Engineer: The target is UPF0102 protein ENN97_09805 from Planctomycetota, or possibly one domain of it: MLPRIGRNLGVSRPWPWMRRRLLADRQRLGRWGQRQAERTLTRRGCRTIARNWSAACGELDLVVCETDGTLVFVEVKTRRSEDFAPAEAAVNTKKQRKIARTAKRFLTQYNLSDRPLRFDVVTVILPPYGAPCITHYPAAFVP

The starting design is a 64-residue minibinder: EFTEEELKLFDDFMEDVYKGEDEAVAELKASGKKFSSEEIEALFDAIANAKAKEYKKKIKALRQ

Here is the predicted structure of the unmutated complex.
Amino acid sequence: MLPRIGRNLGVSRPWPWMRRRLLADRQRLGRWGQRQAERTLTRRGCRTIARNWSAACGELDLVVCETDGTLVFVEVKTRRSEDFAPAEAAVNTKKQRKIARTAKRFLTQYNLSDRPLRFDVVTVILPPYGAPCITHYPAAFVP
Amino acid sequence: EFTEEELKLFDDFMEDVYKGEDEAVAELKASGKKFSSEEIEALFDAIANAKAKEYKKKIKALRQ
Repeated sequence: MLPRIGRNLGVSRPWPWMRRRLLADRQRLGRWGQRQAERTLTRRGCRTIARNWSAACGELDLVVCETDGTLVFVEVKTRRSEDFAPAEAAVNTKKQRKIARTAKRFLTQYNLSDRPLRFDVVTVILPPYGAPCITHYPAAFVP
Repeated sequence: EFTEEELKLFDDFMEDVYKGEDEAVAELKASGKKFSSEEIEALFDAIANAKAKEYKKKIKALRQ
């Protein structure tokens, strides 16, 4: 059970200058959030296999390998709002299918189709002040 | 608001931190040693803090 790790980057709370930049720029916030998710997974023993992997059919935010050999496709959702609700961790059916198709292409391309696999979500919340909140939802969906 | 130079410094800082973290993970893997979750977090924090000190000076100089 690993519902939340709540740990921050080495600057536990971004300096006010950095936080303002992140909160004002969705792309930079997303990139930052993805690295926070990756750090969290690394601390749990996962090894990063790929970042931002793209094919014609879609993209994969993170692909990691657990110590038992399971390949985990991780969708990272980064938010800046205190009105975040647990339902926002959900990945709609259309997105799930897209991730699954893209994951299949990844497995075929790297000859990894014989591995156990799982689809996770990590949410990263950066509020206007205070510590970021990082929550990991293992097996968030089965496509 | 931020100038293009300030945005470049921000991006450079973040990239330096990420690169340092990647290098640290590679070294841990190559060593075969096991580290607790707390030890890994402290290592990442130390890398980010070292880089933050460097870039703090640069940001301050740009805003003079």

What does the site look like?

Analyst: It is rich in arginine. The target's helices present R20, R21, R28, R31, R35, R39 and R43, a strand adds R51, and W15, W17 and M18 offer nonpolar surface. The binder meets it with two helices. All structures and outcomes here are computed, not measured, and each effect comes from comparing predicted interfaces.

Engineer: The first trial is E to H at position 21, in the binder's first helix, where glutamate forms salt bridges with target R35 and R39. What happens?

Analyst: The modelled interaction gets much weaker, and no reliable pose emerges. Mostly neutral histidine probably cannot hold the two arginines.

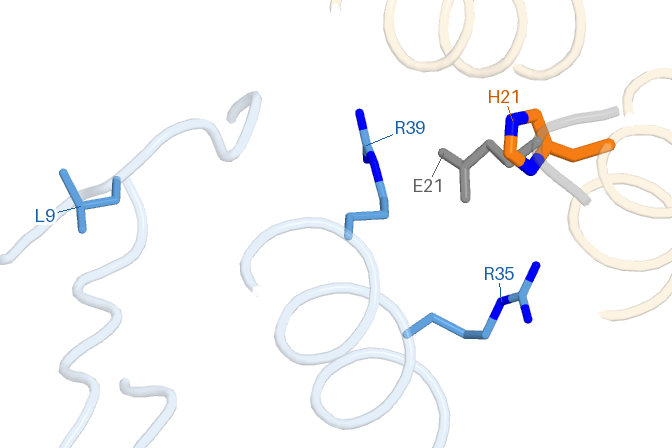
E to H at position 21, with the old side chain gray, the new one orange, and target L9, R35 and R39 blue. Only one of the repeated predictions is pictured each time, with dashes for its possible hydrogen bonds; only those that persist from model to model count as bonds in the text.

Engineer: And D to E at position 22? That aspartate pairs with target R35 and R51, close to the like-charged E38.

Analyst: Computed binding goes down, and the pose is uncertain. The charge is unchanged, so the extra length may fit poorly.

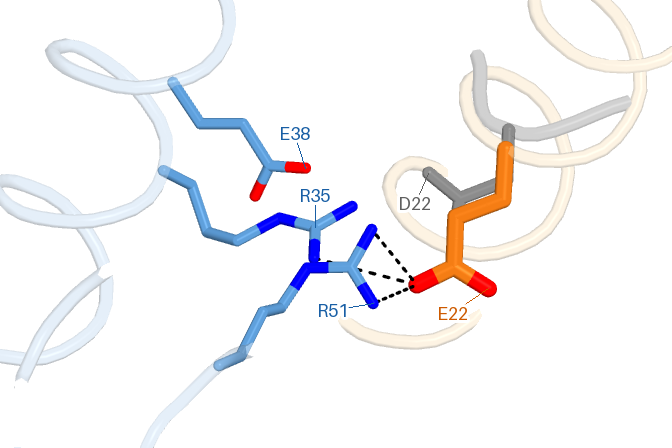
D to E at position 22, with target R35, E38 and R51.

Engineer: Binder D11, also in the first helix, bridges to target R28. What about D to P at position 11?

Analyst: It underperforms badly in silico, with no dependable placement. Proline removes the charge and probably disturbs the helix.

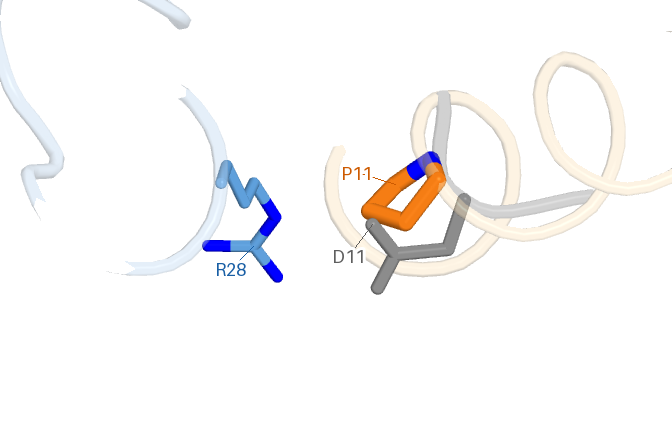
D to P at position 11, overlaid on the earlier pose, with target R28.

Engineer: How does E to R at position 21 fare, replacing the partner of target R35 and R39?

Analyst: Computed binding falls steeply, leaving the pose unresolved. Attraction likely turns into repulsion.

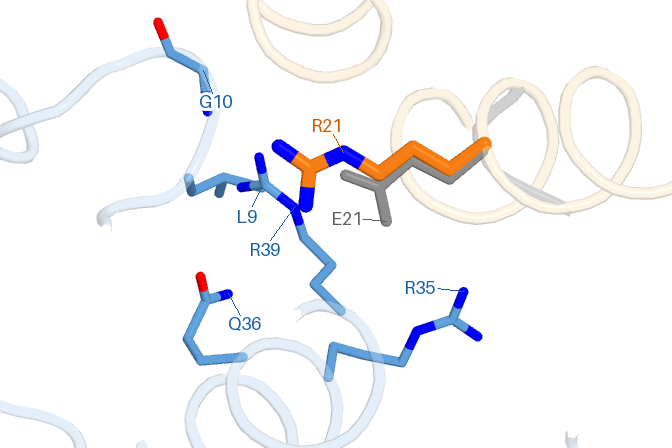
E to R at position 21, overlaid on the earlier pose, with target R35, Q36 and R39.

Engineer: What about D to S at position 11, where aspartate meets target R28?

Analyst: The modelled interaction is far weaker, and its geometry is unclear. Serine is polar but uncharged, which suggests that the salt bridge matters.

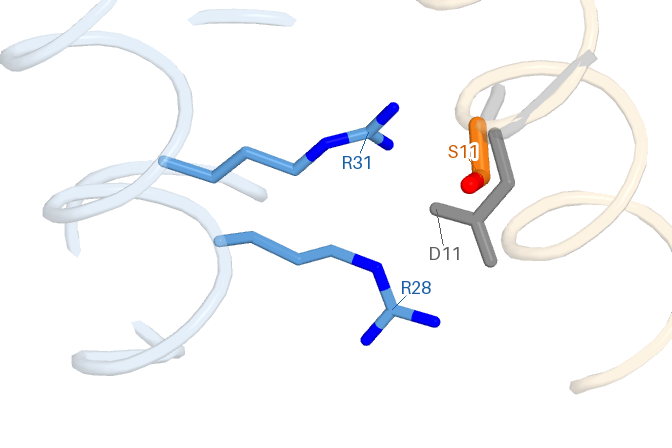
D to S at position 11, overlaid on the earlier pose, with target R28 and R31.

Engineer: In the second helix, binder F44 rests against target R39 and T42. What does F to D at position 44 do?

Analyst: It underperforms in silico and yields no trustworthy pose. Despite the nearby arginines, aspartate may be too short to replace the packing.

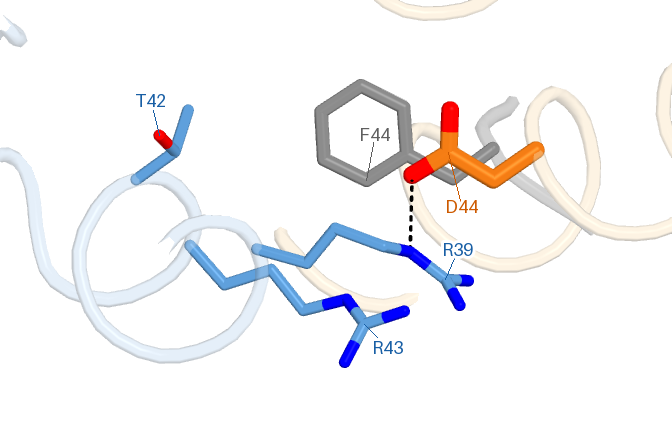
F to D at position 44, with target R39, T42 and R43.

Engineer: And E to S at position 21, opposite target R35 and R39?

Analyst: Computed binding drops, though less than with histidine or arginine. The pose is doubtful, but a small residue may lose the bridges without adding crowding.

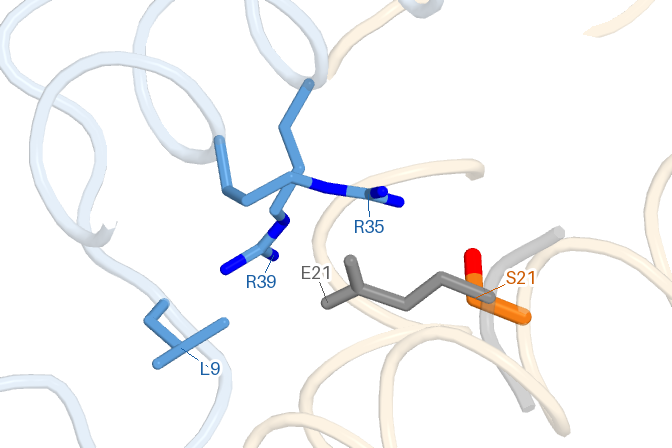
E to S at position 21, overlaid on the earlier pose, with target L9, R35 and R39.

Engineer: How about E to Y at position 21, facing the same arginines?

Analyst: The modelled interaction weakens sharply, without a settled pose. An aromatic ring apparently cannot stand in for the carboxylate.

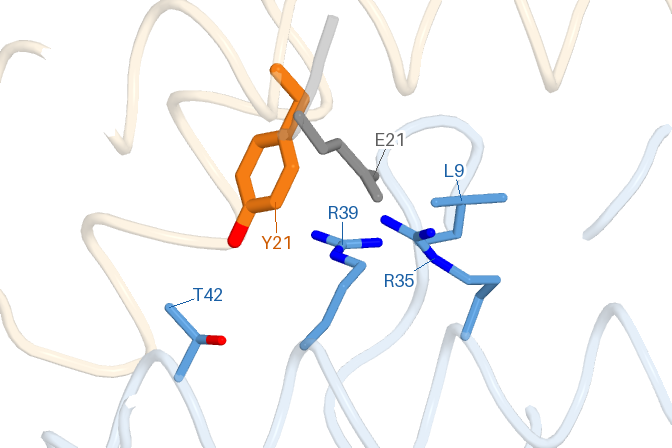
E to Y at position 21, overlaid on the earlier pose, with target R35, R39 and T42.

Engineer: What follows from D to W at position 22, where aspartate bridges target R35 and R51?

Analyst: Computed binding goes down. The new contacts are uncertain, but tryptophan cannot form those salt bridges, which probably explains the loss.

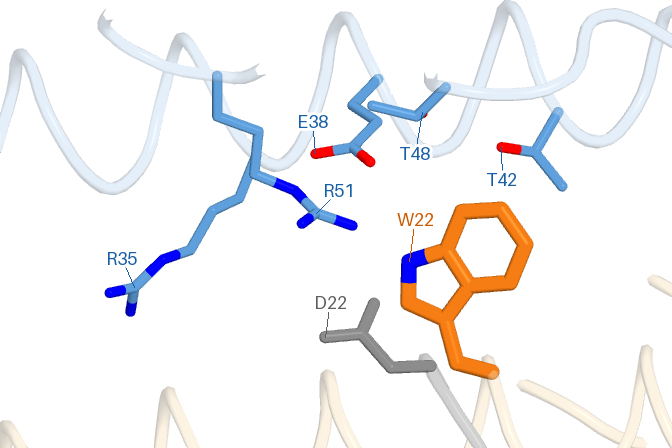
D to W at position 22, with target R35, E38 and R51.

Engineer: And F to K at position 44, replacing the ring against target R39 and T42?

Analyst: It outperforms the start by a wide margin in silico and becomes the incumbent, the design that further mutations build on. K44 lies against target R39, and the pose shifts. Binder A48 gains target V11, and binder A52 and Y55 gain target W17. Binder M14 leaves target W32, while binder D22 moves away from target E38. Lysine beside arginine is no charge match, so the benefit may come from this repositioning.

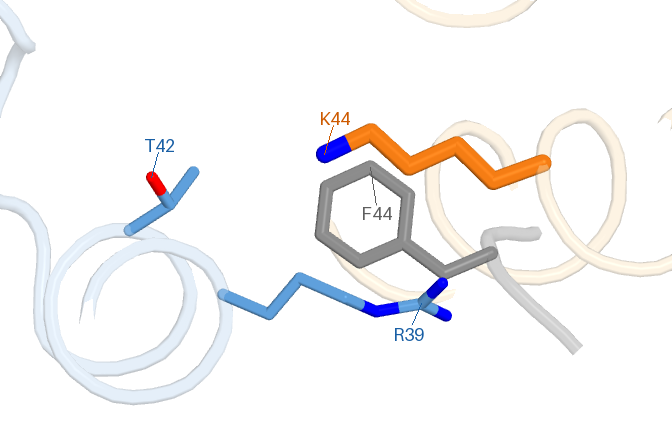
F to K at position 44, with target R39 and T42.

Engineer: In the incumbent's second helix, N49 only grazes target L9 and W15. What about N to V at position 49?

Analyst: The modelled interaction gets stronger, and the mutation is kept. Valine merely brushes target W15, so the contacts do not explain the gain.

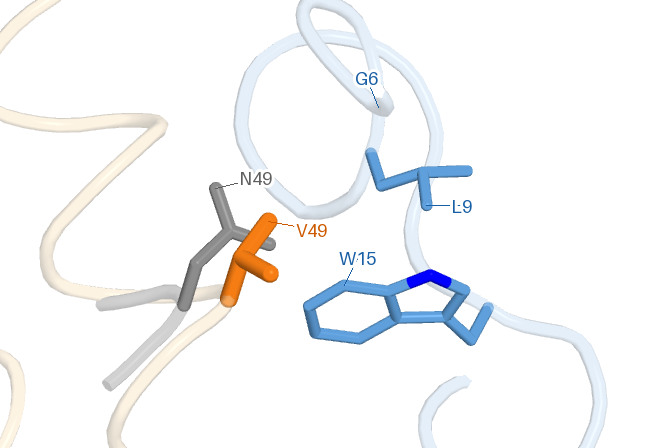
N to V at position 49, with target G6, L9 and W15.

Engineer: How does D to E at position 11, the partner of target R28, compare?

Analyst: Computed binding falls far below the incumbent's, with no reliable pose. Taken with proline and serine, this suggests that both charge and reach matter here.

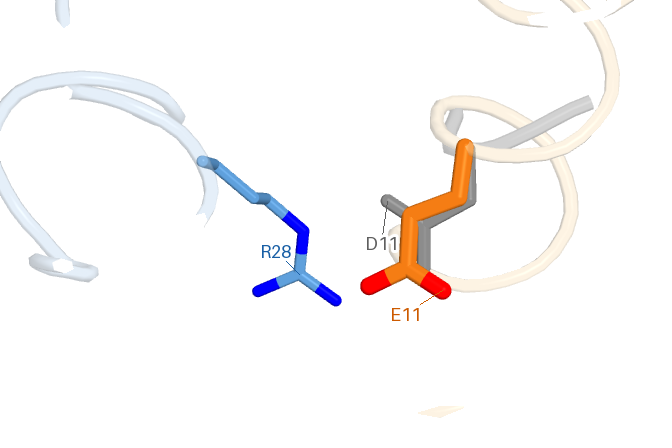
D to E at position 11, overlaid on the earlier pose, with target R28.

Engineer: Binder F2 sits in a loop, touching target R21. What does F to Y at position 2 give?

Analyst: It underperforms in silico. Tyrosine still leans on R21, so the contacts offer no clear reason.

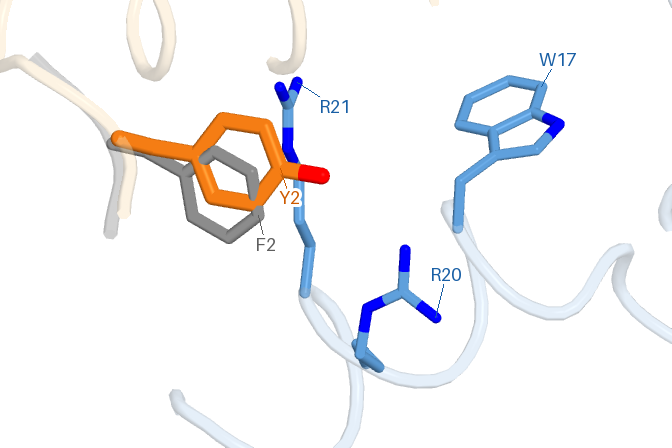
F to Y at position 2, with target W17, R20 and R21.

Engineer: And F to D at position 2, replacing that same ring on target R21?

Analyst: Computed binding goes up, making this the incumbent. D2 forms salt bridges with target R20 and R21, which likely suit these arginines better than either ring does. Elsewhere, binder Y18 gains contact with target R31, and the charge of binder K44 no longer sits close to that of target R39.

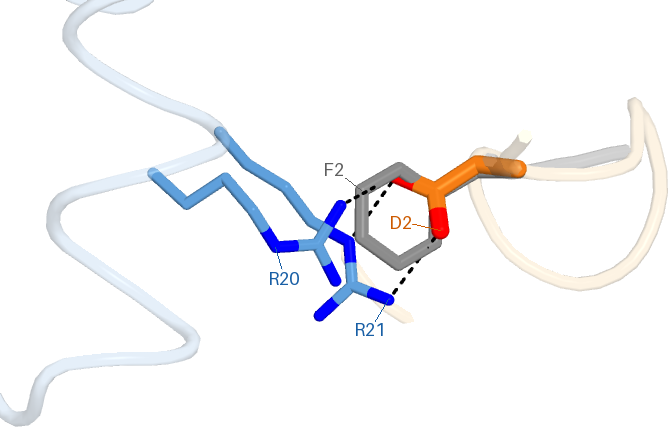
F to D at position 2, with target R20 and R21.

Engineer: In the first helix, binder F13 nestles against target W17 and M18. What about F to D at position 13?

Analyst: The modelled interaction gets much weaker, and the binder cannot be placed with confidence. A charge against this nonpolar patch probably costs both packing and hydration.

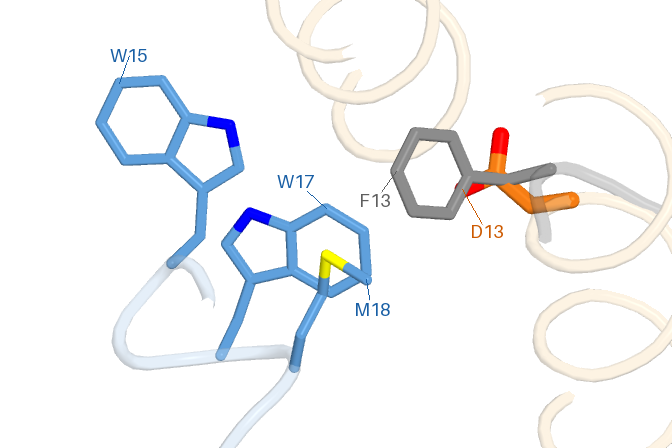
F to D at position 13, with target W15, W17 and M18.

Engineer: What of Y to W at position 55? This second-helix tyrosine contacts target W17 and hydrogen-bonds to target R21.

Analyst: It underperforms heavily in silico, with no convincing pose. Tryptophan lacks the hydroxyl and may be too bulky.

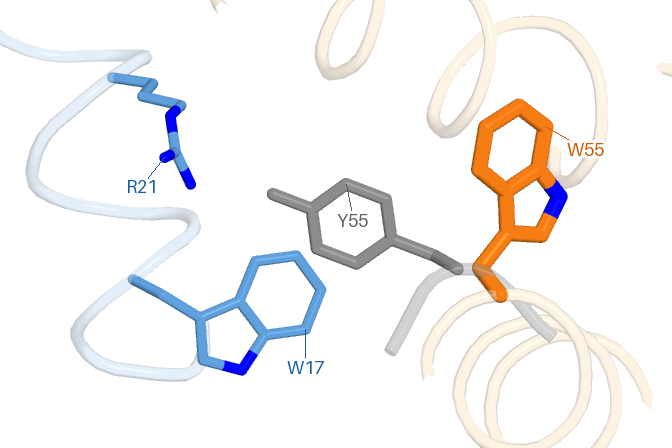
Y to W at position 55, overlaid on the earlier pose, with target W17 and R21.

Engineer: And A to F at position 52, a turn away, where alanine sits against target W15 and W17?

Analyst: Computed binding declines. F52 keeps only W15, binder K56 loses target W17, and binder E21 loses its bridge to target R39. The larger side chain may wedge the surfaces apart.

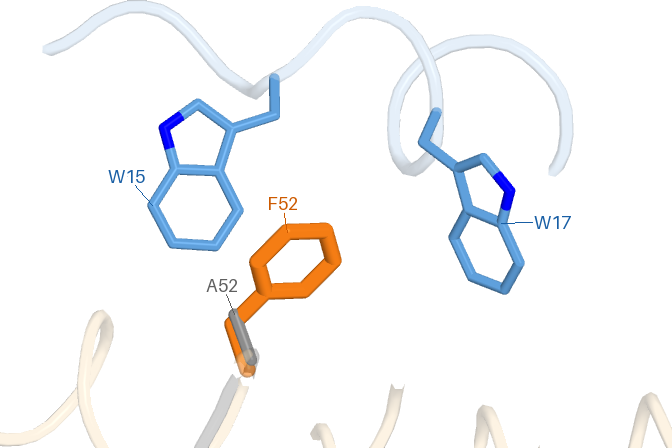
A to F at position 52, with target W15 and W17.

Engineer: Which design comes out best overall?

Analyst: The one carrying F to K at position 44, N to V at position 49 and F to D at position 2. It far outperforms the start in silico, and its interface is confidently predicted: EDTEEELKLFDDFMEDVYKGEDEAVAELKASGKKFSSEEIEALKDAIAVAKAKEYKKKIKALRQ

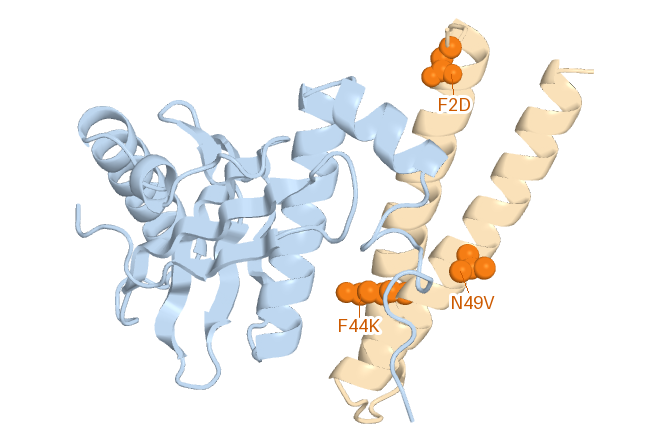
The final complex, with the target pale blue, the binder pale orange and the changed side chains as orange spheres.

Engineer: What does this target want from a binder?

Analyst: The predictions favor acidic side chains facing its arginines. Binder D2 pairs with target R20 and R21, D11 with target R28, E15 with target R31, E21 with target R35 and R39, and D22 with target R35 and R51. Binder E41 and D45 add bridges around target R39 and R43, though they, like E15, are never varied.

Around target W17 and M18, the predictions favor nonpolar packing from binder F10, F13, M14 and Y55, with a small alanine at position 52. They also prefer lysine to phenylalanine or aspartate at 44, and valine to asparagine at 49, for less obvious reasons.

They argue against removing the binder's acids at 11, 21 or 22, lengthening the aspartates at 11 or 22, enlarging residues 52 or 55, and putting an acid at 13 against the nonpolar patch.